The target is subunit IIA of a PTS sugar transporter from Pseudomonas. Its binding site combines a helical face with neighbouring strands and loops.

Target sequence: MSKVARYLQVEDILLAVNVTNKQRLFEQVGQHLQETRQLPADWVAASLWRRELAASTAIGEGVAVPHARLAELDRIHALYLRPQTAMAFAAPDQQPVSDILVLLVPAPADQQHLDLLADTARLFTNPRFRQALLRCTAPMQVKQLFDHW

Starting binder, a helical minibinder of 75 residues: SNKEYQYFIRFLLNSLDDFLDGEGAKEADAYGIIPPAKVLRLKKILEEALEELKKAKTKEEERKIMEKMKERWEQ

Predicted starting complex, target first:
Amino acid sequence: MSKVARYLQVEDILLAVNVTNKQRLFEQVGQHLQETRQLPADWVAASLWRRELAASTAIGEGVAVPHARLAELDRIHALYLRPQTAMAFAAPDQQPVSDILVLLVPAPADQQHLDLLADTARLFTNPRFRQALLRCTAPMQVKQLFDHW
Amino acid sequence: SNKEYQYFIRFLLNSLDDFLDGEGAKEADAYGIIPPAKVLRLKKILEEALEELKKAKTKEEERKIMEKMKERWEQ
């Protein structure tokens, strides 16, 4: 079981999301977390943007792991998103992104946060995991994949 | 692929740099839970793996490099 599975709820698995750029993606994440967790949408979106501007969070092979440290969080939040159409993410291999896992962690960062980020990114370097994820067409299938991998 | 492993390592290095944010690290003790020496050790582990990957000739060498990196990270 991946470390991220503990933080990924079915309601936070958003398939076929209608976004075409990073700004709209982060706005969508913010809106979702405002509705489900009462986090201020603009604060979430701005935090993800600030991190993304330092260096792209795309890993390659159609994957990005946008993440941010937020001082007012009391716990880790995770979302998985798949856009309707793969989107530009300034990836190092110049491929558009179709697998997006967002991580929000409390500040200050600790070892648990580093390990989570590394484990999550490493998971996507496994092409068998990426292929299994591609075959998922419903949020519960995605959740079960993360839970049982 | 070797390029995929290098992208992963660069992603982690950039993320560690964010944790070491120079404006916040000294003042807020952003390392209050993670000692600065540990973050620097993790950076060194990643940098060494990246340099080894640039020299690797076979897929088996690449896998060994990544496994060694993972073991060192978890220590």

The site has nonpolar residues, including the target's Ile59, Val65, Leu114, Leu117, Ala118 and Ala121, alongside polar ones such as Arg51, His67, Arg69 and Asp115. The binder meets it mainly through helix 1. All structures and outcomes here are computed predictions, and none has been checked by experiment. Every mutation is in the binder, and each variant is made from and compared with the reference, the best design so far.

What happens on changing leucine 12 to isoleucine and isoleucine 33 to leucine?

Prediction: The variant ranks lower. In the reference, Leu12 in helix 1 rests on the target's Ala118, and Ile33 in helix 2 on its Asp110. Both swaps preserve size and nonpolar character, so branching may matter, but the variant has no reliable pose to show where.

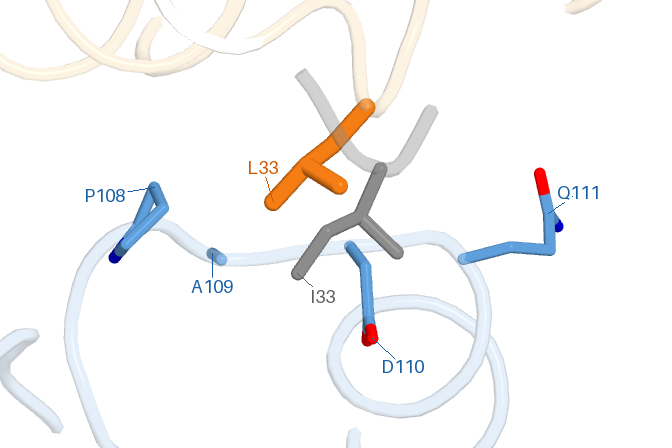
Isoleucine 33 to leucine, with the old side chain in gray, the new one in orange and target residues Pro108 to Gln111 in blue. In every panel, a dashed line is a polar contact in that particular model; the text goes by what most predictions agree on, which may be fewer bonds.

How does the design fare with phenylalanine 11 to aspartate and isoleucine 34 to tyrosine?

Prediction: It ranks far worse. Phe11 of helix 1 normally sits among the target's Thr57, Ile59, Val65, His67, Leu117 and Ala121, while binder Ile34 touches target Asp110 and Leu114. Burying a charge in that largely nonpolar pocket is probably costly, although the new pose is uncertain and the tyrosine may contribute.

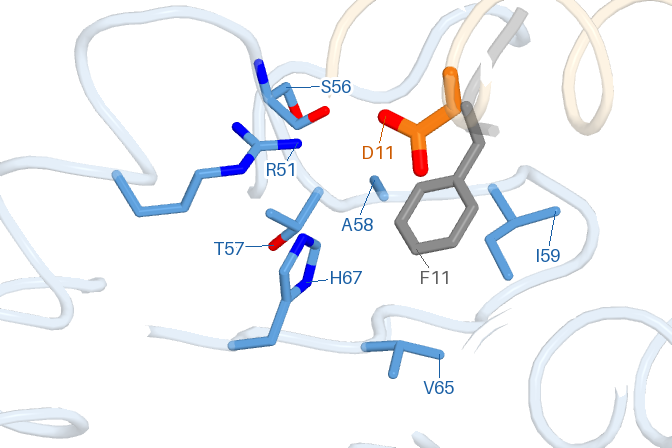
Phenylalanine 11 to aspartate, laid onto the reference pose near target Thr57, Ile59, Val65 and His67.

What follows from tyrosine 7 to methionine, isoleucine 33 to leucine and tryptophan 73 to phenylalanine?

Prediction: The modelled interaction gets weaker. In the reference, Tyr7 lies against target Pro92 and Asp93, and Trp73 in helix 3 covers target Leu114 and Ala118 while hydrogen bonding to Asp115. Phenylalanine cannot donate that bond, but with three mutations and no dependable pose, the cause stays open.

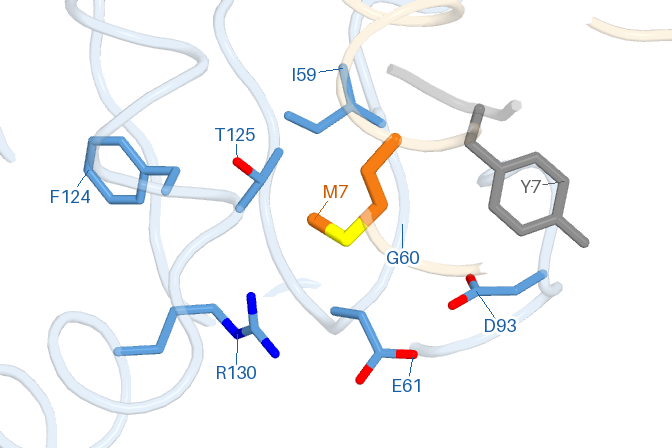
Tyrosine 7 to methionine near target Ile59, Glu61 and Asp93.

Where do tyrosine 7 to phenylalanine, aspartate 18 to glutamate and phenylalanine 19 to isoleucine leave the design?

Prediction: It ranks about the same, and the reference stays. Binder Phe7 keeps the contacts with target Pro92 and Asp93, suggesting the hydroxyl is dispensable. Binder Glu18 preserves the salt bridge to target Arg69. The smaller Ile19 still reaches the target's Leu114 but gives up Arg69 and Ala109.

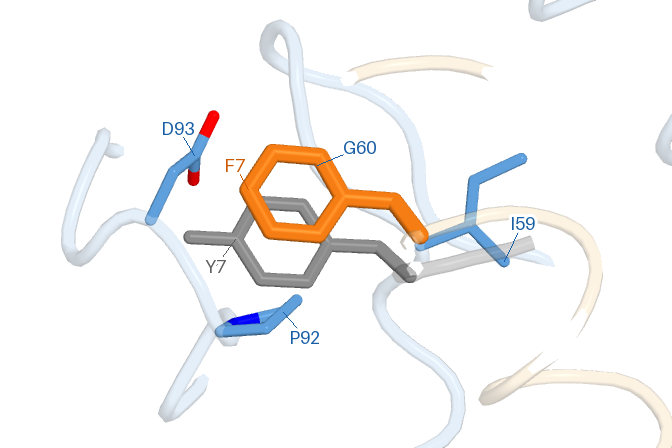
Tyrosine 7 to phenylalanine beside target Pro92 and Asp93.

What is the effect of phenylalanine 11 to arginine, serine 15 to tyrosine and tryptophan 73 to phenylalanine?

Prediction: This variant ranks far lower and cannot be placed with confidence. It charges the pocket-filling position and puts a bulky ring in place of binder Ser15, which hydrogen bonds to target Arg51 and His67. Either could hurt, as could losing the tryptophan's hydrogen bond.

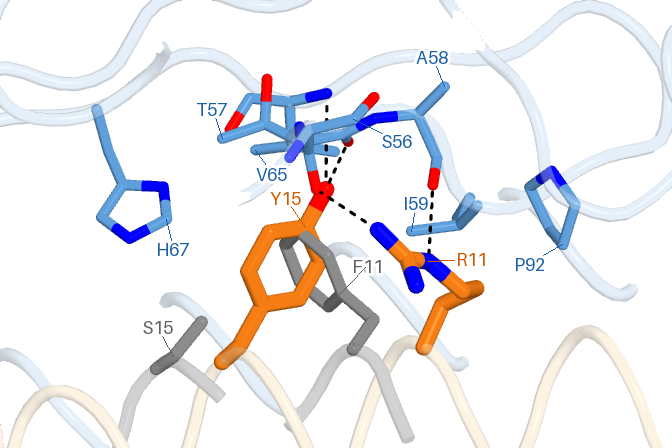
Phenylalanine 11 to arginine and serine 15 to tyrosine near target Thr57, Ile59, Val65 and His67.

What does phenylalanine 11 to serine do on its own?

Prediction: The modelled interaction gets much weaker. No trustworthy pose emerges, but this time the loss belongs to one position. Small, polar serine presumably leaves empty the space that the ring fills between the target's Ile59, Val65 and Leu117, so even an uncharged replacement can be costly.

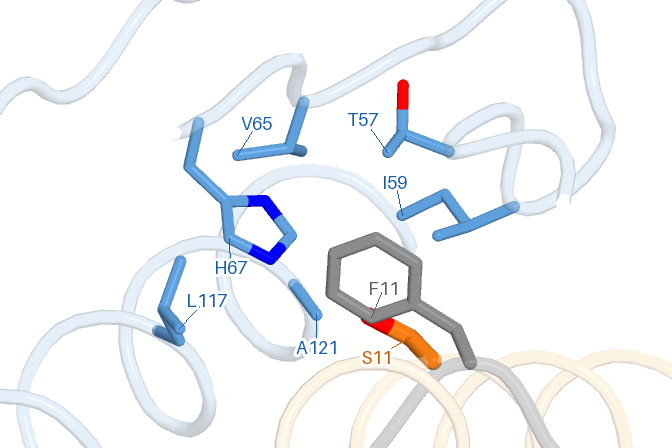
Phenylalanine 11 to serine among target Ile59, Val65, Leu117 and Ala121.

How do tyrosine 7 to methionine and phenylalanine 8 to leucine perform together?

Prediction: They rank worse. Binder Met7 moves from the target's Pro92 and Asp93 to its Ile59, Gly60 and Glu61. Binder Leu8 keeps target Ala121 and Arg122 but misses Thr125. New salt bridges form elsewhere, while binder Ser15 loses its hydrogen bond to target His67. The aromatic pair may seat helix 1 better.

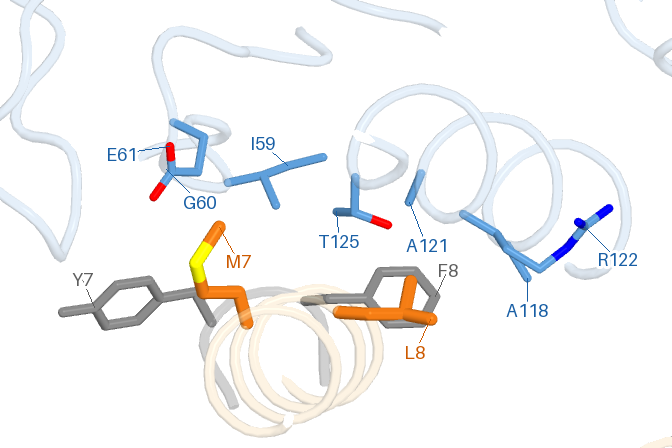
Phenylalanine 8 to leucine and tyrosine 7 to methionine near target Ile59, Glu61, Arg122 and Thr125.

What about tyrosine 7 to methionine with serine 15 to asparagine and leucine 16 to glutamate?

Prediction: The result ranks far worse, with no reliable placement. In the reference, Leu16 meets target Leu114, a nonpolar partner ill suited to glutamate. Asparagine may also fit poorly where serine bonds to target Arg51 and His67. The three effects cannot be separated.

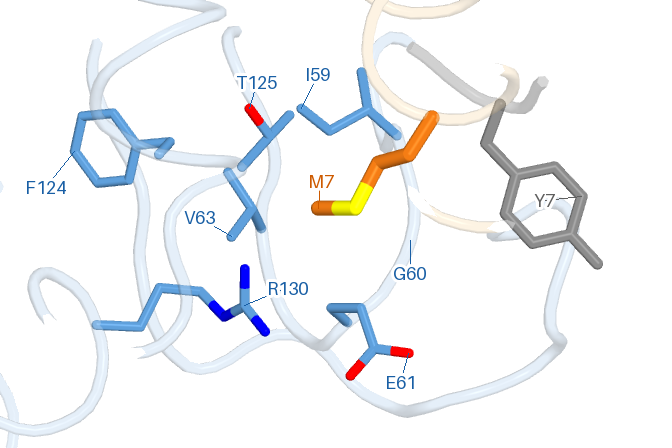
Tyrosine 7 to methionine near target Ile59, Glu61 and Phe124.

How does aspartate 18 to tyrosine compare with the reference?

Prediction: It ranks better and becomes the reference. Asp18 in helix 1 touches target Arg51 and forms a salt bridge with Arg69. Tyrosine keeps the Arg51 contact, adds target Ala68 and hydrogen bonds to the backbone of Arg69. Broader packing and a backbone bond appear to outweigh the charge pair, perhaps because water competes for surface salt bridges.

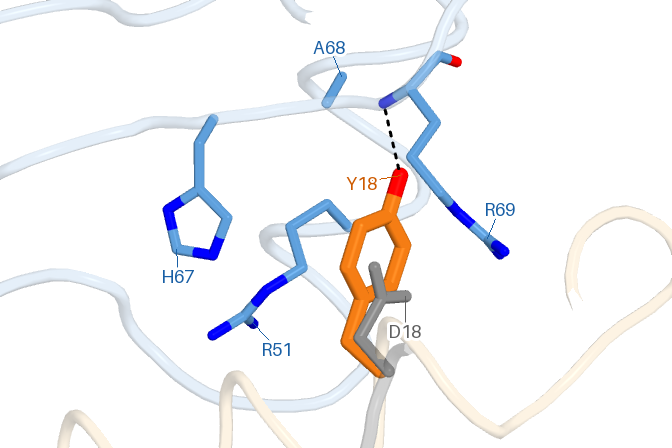
Aspartate 18 to tyrosine beside target Arg51, His67, Ala68 and Arg69.

What comes of leucine 12 to phenylalanine and lysine 38 to arginine?

Prediction: The pair ranks far lower. Binder Phe12 extends beyond target Ala118 to Leu114 and Leu117, and binder Arg38 turns a glancing contact with target Gln111 into a hydrogen bond. However, the binder's Ile33, Ile34 and Trp73 lose contact with the target's Asp110, Ala109 and Leu114, respectively. The larger ring may wedge the other helices away.

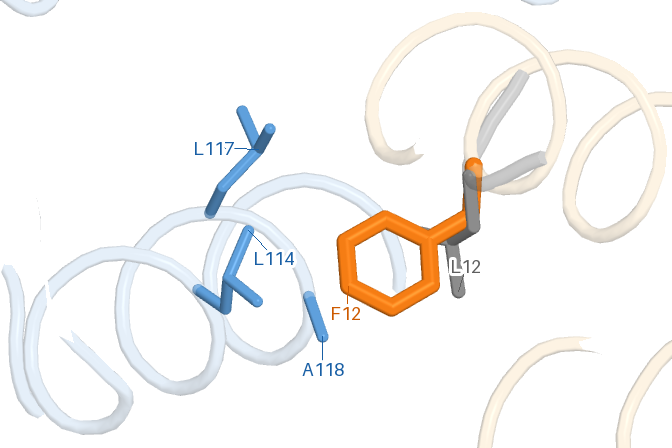
Leucine 12 to phenylalanine beside target Leu114, Leu117 and Ala118.

How does the design respond to phenylalanine 8 to tyrosine?

Prediction: Its rank is essentially unchanged, so the reference stays. The helix 1 ring still lies on target Ala121, Arg122 and Thr125, and its hydroxyl bonds to the backbone of target Ala118. That bond may only repay the cost of taking the hydroxyl out of water.

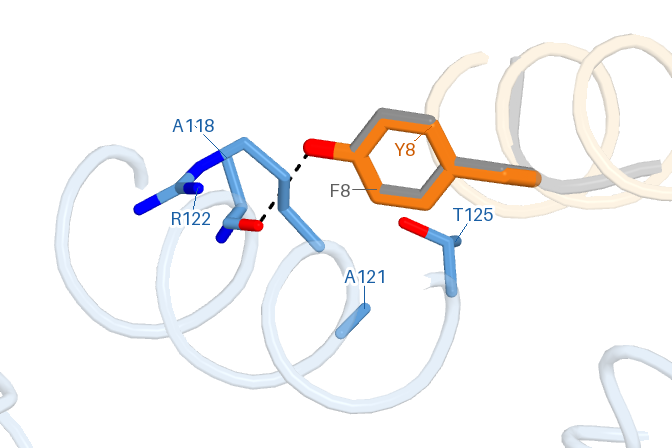
Phenylalanine 8 to tyrosine beside target Ala118, Ala121, Arg122 and Thr125.

What happens with leucine 12 to arginine, phenylalanine 19 to tryptophan and lysine 70 to tryptophan?

Prediction: The modelled interaction becomes far weaker, and the pose is uncertain. In the reference, Leu12 faces target Ala118, Phe19 meets target Arg69, Ala109 and Leu114, and Lys70 leans on target Arg122. Every replacement is bulkier, and arginine brings charge to a nonpolar contact, so crowding and buried charge are both plausible causes.

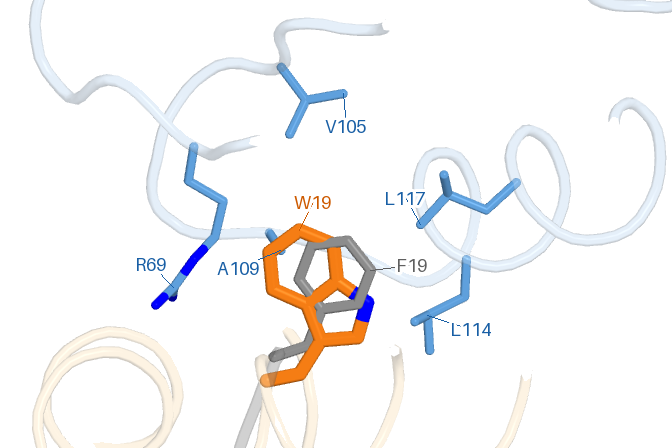
Phenylalanine 19 to tryptophan near target Arg69, Val105, Ala109 and Leu114.

Where does phenylalanine 11 to lysine rank?

Prediction: Far lower than the reference. The variant lacks a credible pose, but lysine's flexible chain and charged tip seem a poor substitute for a flat ring amid the target's Ile59, Val65 and Leu117. As with serine, changing this position alone is enough for a large loss.

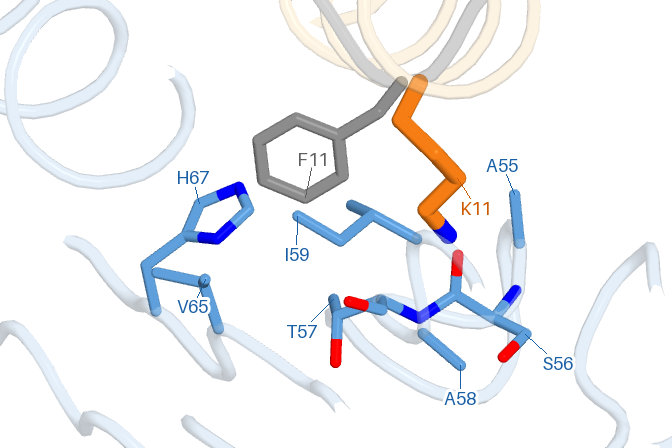
Phenylalanine 11 to lysine, laid onto the reference pose near target Thr57, Ile59, Val65 and His67.

What results from leucine 12 to tyrosine, asparagine 14 to valine and glycine 24 to aspartate?

Prediction: The variant ranks much worse, and its placement is unreliable. Along the reference's helix 1, Leu12 touches target Ala118, Asn14 touches target Ala55, and Gly24 grazes target Arg69. Every variant replacing Leu12 has ranked lower, which suggests a need for leucine's shape, though none changes it alone.

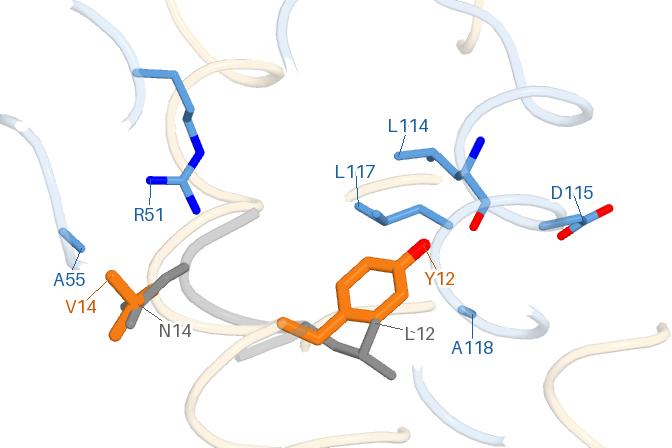
Asparagine 14 to valine and leucine 12 to tyrosine, laid onto the reference pose near target Ala55, Leu114 and Ala118.

What do glutamate 27 to glycine and tyrosine 31 to glutamate do?

Prediction: The modelled interaction gets stronger, and both are carried forward. Binder position 27, in a loop, has no lasting target contact before or after. Position 31, in helix 2, goes from none to brushing target Pro108. These contacts do not explain the gain.

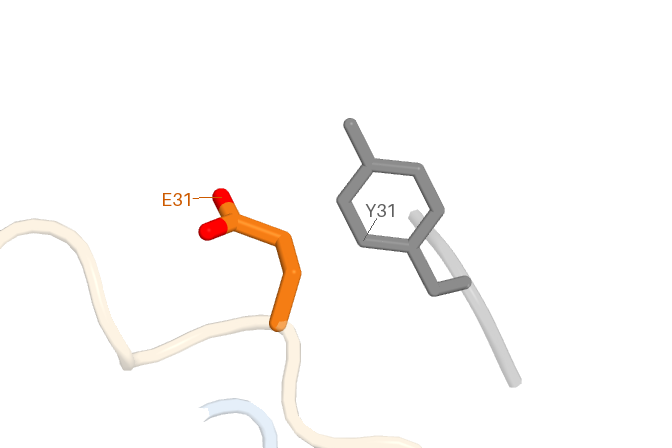
Tyrosine 31 to glutamate, with the old binder laid onto the new pose and no target residue near enough to draw.

How does phenylalanine 8 to tyrosine fare alongside proline 35 to methionine and valine 39 to isoleucine?

Prediction: The combination ranks higher and becomes the reference. Binder Tyr8 again bonds to the backbone of target Ala118. In helix 2, Met35 gains contact with target Asp110 and Ile39 just reaches target Leu114, while Ile34 lets go of target Ala109 and Leu114. Since Tyr8 alone makes little difference in the earlier background, the helix 2 mutations may contribute, by themselves or together with it.

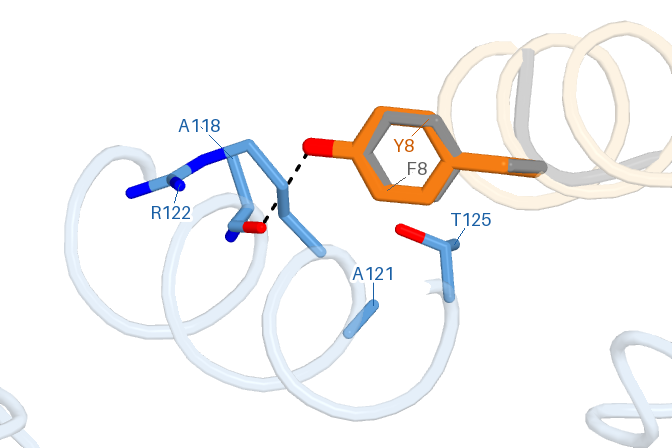
Phenylalanine 8 to tyrosine near target Ala118, Ala121, Arg122 and Thr125.

What is the outcome of asparagine 14 to aspartate and aspartate 29 to asparagine?

Prediction: The variant ranks about level with the reference and is not kept. Binder Asp14 touches target Ala55 just as asparagine does, and loop position 29 still makes no steady contact. Small shifts elsewhere may cancel: binder Ile34 regains target Ala109 and Leu114 as binder Met35 leaves target Asp110.

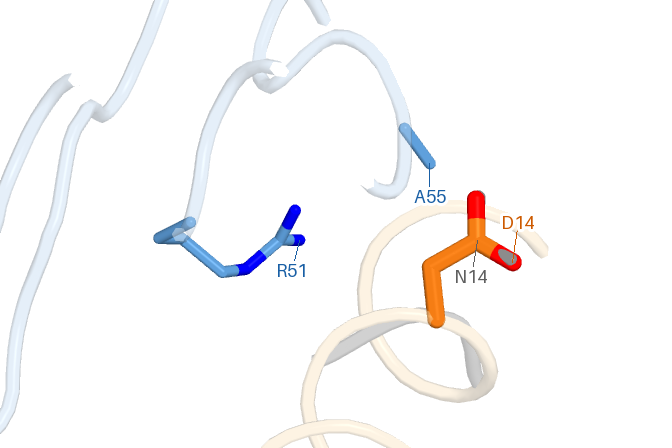
Asparagine 14 to aspartate beside target Arg51 and Ala55.

What if asparagine 14 to aspartate comes with glycine 24 to glutamate and proline 36 to lysine?

Prediction: This ranks better, and all three join the reference. Binder Asp14 stays on target Ala55, positions 24 and 36 still make no persistent contact, and binder Phe19 loses contacts with target His67 and Arg69. The interface offers no clear explanation. Glutamate and lysine generally suit helices better than glycine and proline, so a steadier fold is one possibility.

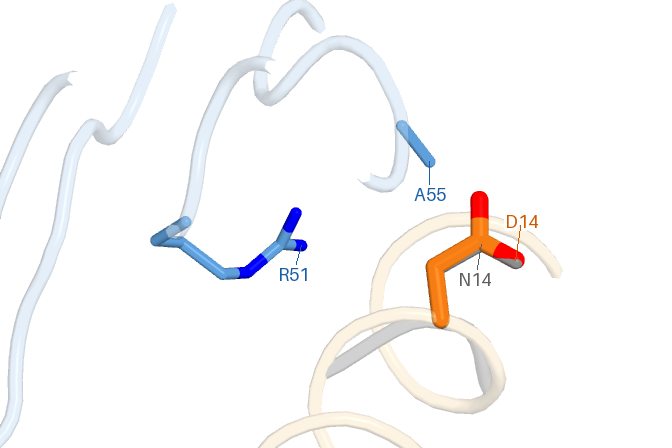
Asparagine 14 to aspartate near target Arg51 and Ala55.

How do tyrosine 7 to methionine, tyrosine 18 to glutamate and tryptophan 73 to phenylalanine affect the design?

Prediction: The modelled interaction gets much weaker, so the reference stands. Binder Met7 keeps target Pro92 and Asp93 and adds Gly60. Binder Glu18 restores the salt bridge to target Arg69 but loses the backbone bond and the packing against His67 and Ala68. Binder Phe73 retains target Ala118 while losing Leu114 and the bond to Asp115. These losses probably add up.

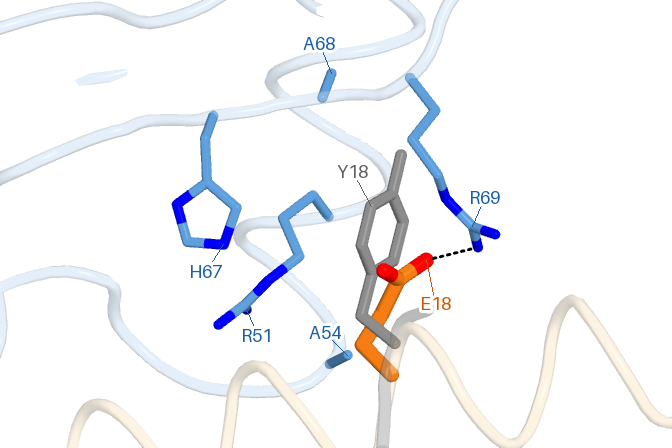
Tyrosine 18 to glutamate beside target Arg51, His67, Ala68 and Arg69.

The best design overall is the reference completed by Asp14, Glu24 and Lys36. It also carries Tyr8, Tyr18, Gly27, Glu31, Met35 and Ile39, ranks far better than the start, and has a confidently predicted interface.

Final sequence: SNKEYQYYIRFLLDSLDYFLDGEEAKGADAEGIIMKAKILRLKKILEEALEELKKAKTKEEERKIMEKMKERWEQ

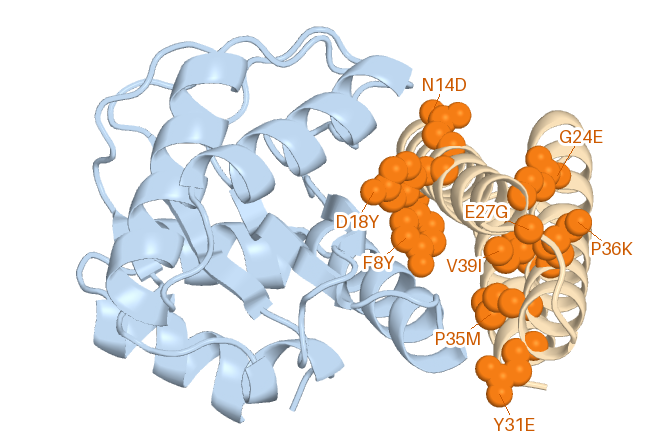
The whole final complex, with the target in pale blue, the binder in pale orange and side chains that differ from the start as orange spheres.

For this target, the predictions favor a helix anchored by phenylalanine at binder position 11, in the pocket around the target's Ile59, Val65 and Leu117. They also favor tyrosine over an acidic residue at position 18, where it reaches the backbone of target Arg69. Single mutations support both preferences.

Combined mutations suggest, less firmly, keeping aromatic rings at binder positions 7 and 8, leucine at 12 and 16, a small hydrogen-bonding serine at 15, and tryptophan at 73. Position 19 appears to accept phenylalanine or isoleucine against target Leu114. Replacing glycine and proline within the binder's helices accompanies gains, including where Met35 joins the interface.

The predictions argue against small or charged residues at binder position 11 and, more tentatively, against added bulk at 12 or 15 and charge at 12 or 16. A new contact alone does not ensure a stronger modelled interaction, particularly when existing ones are lost.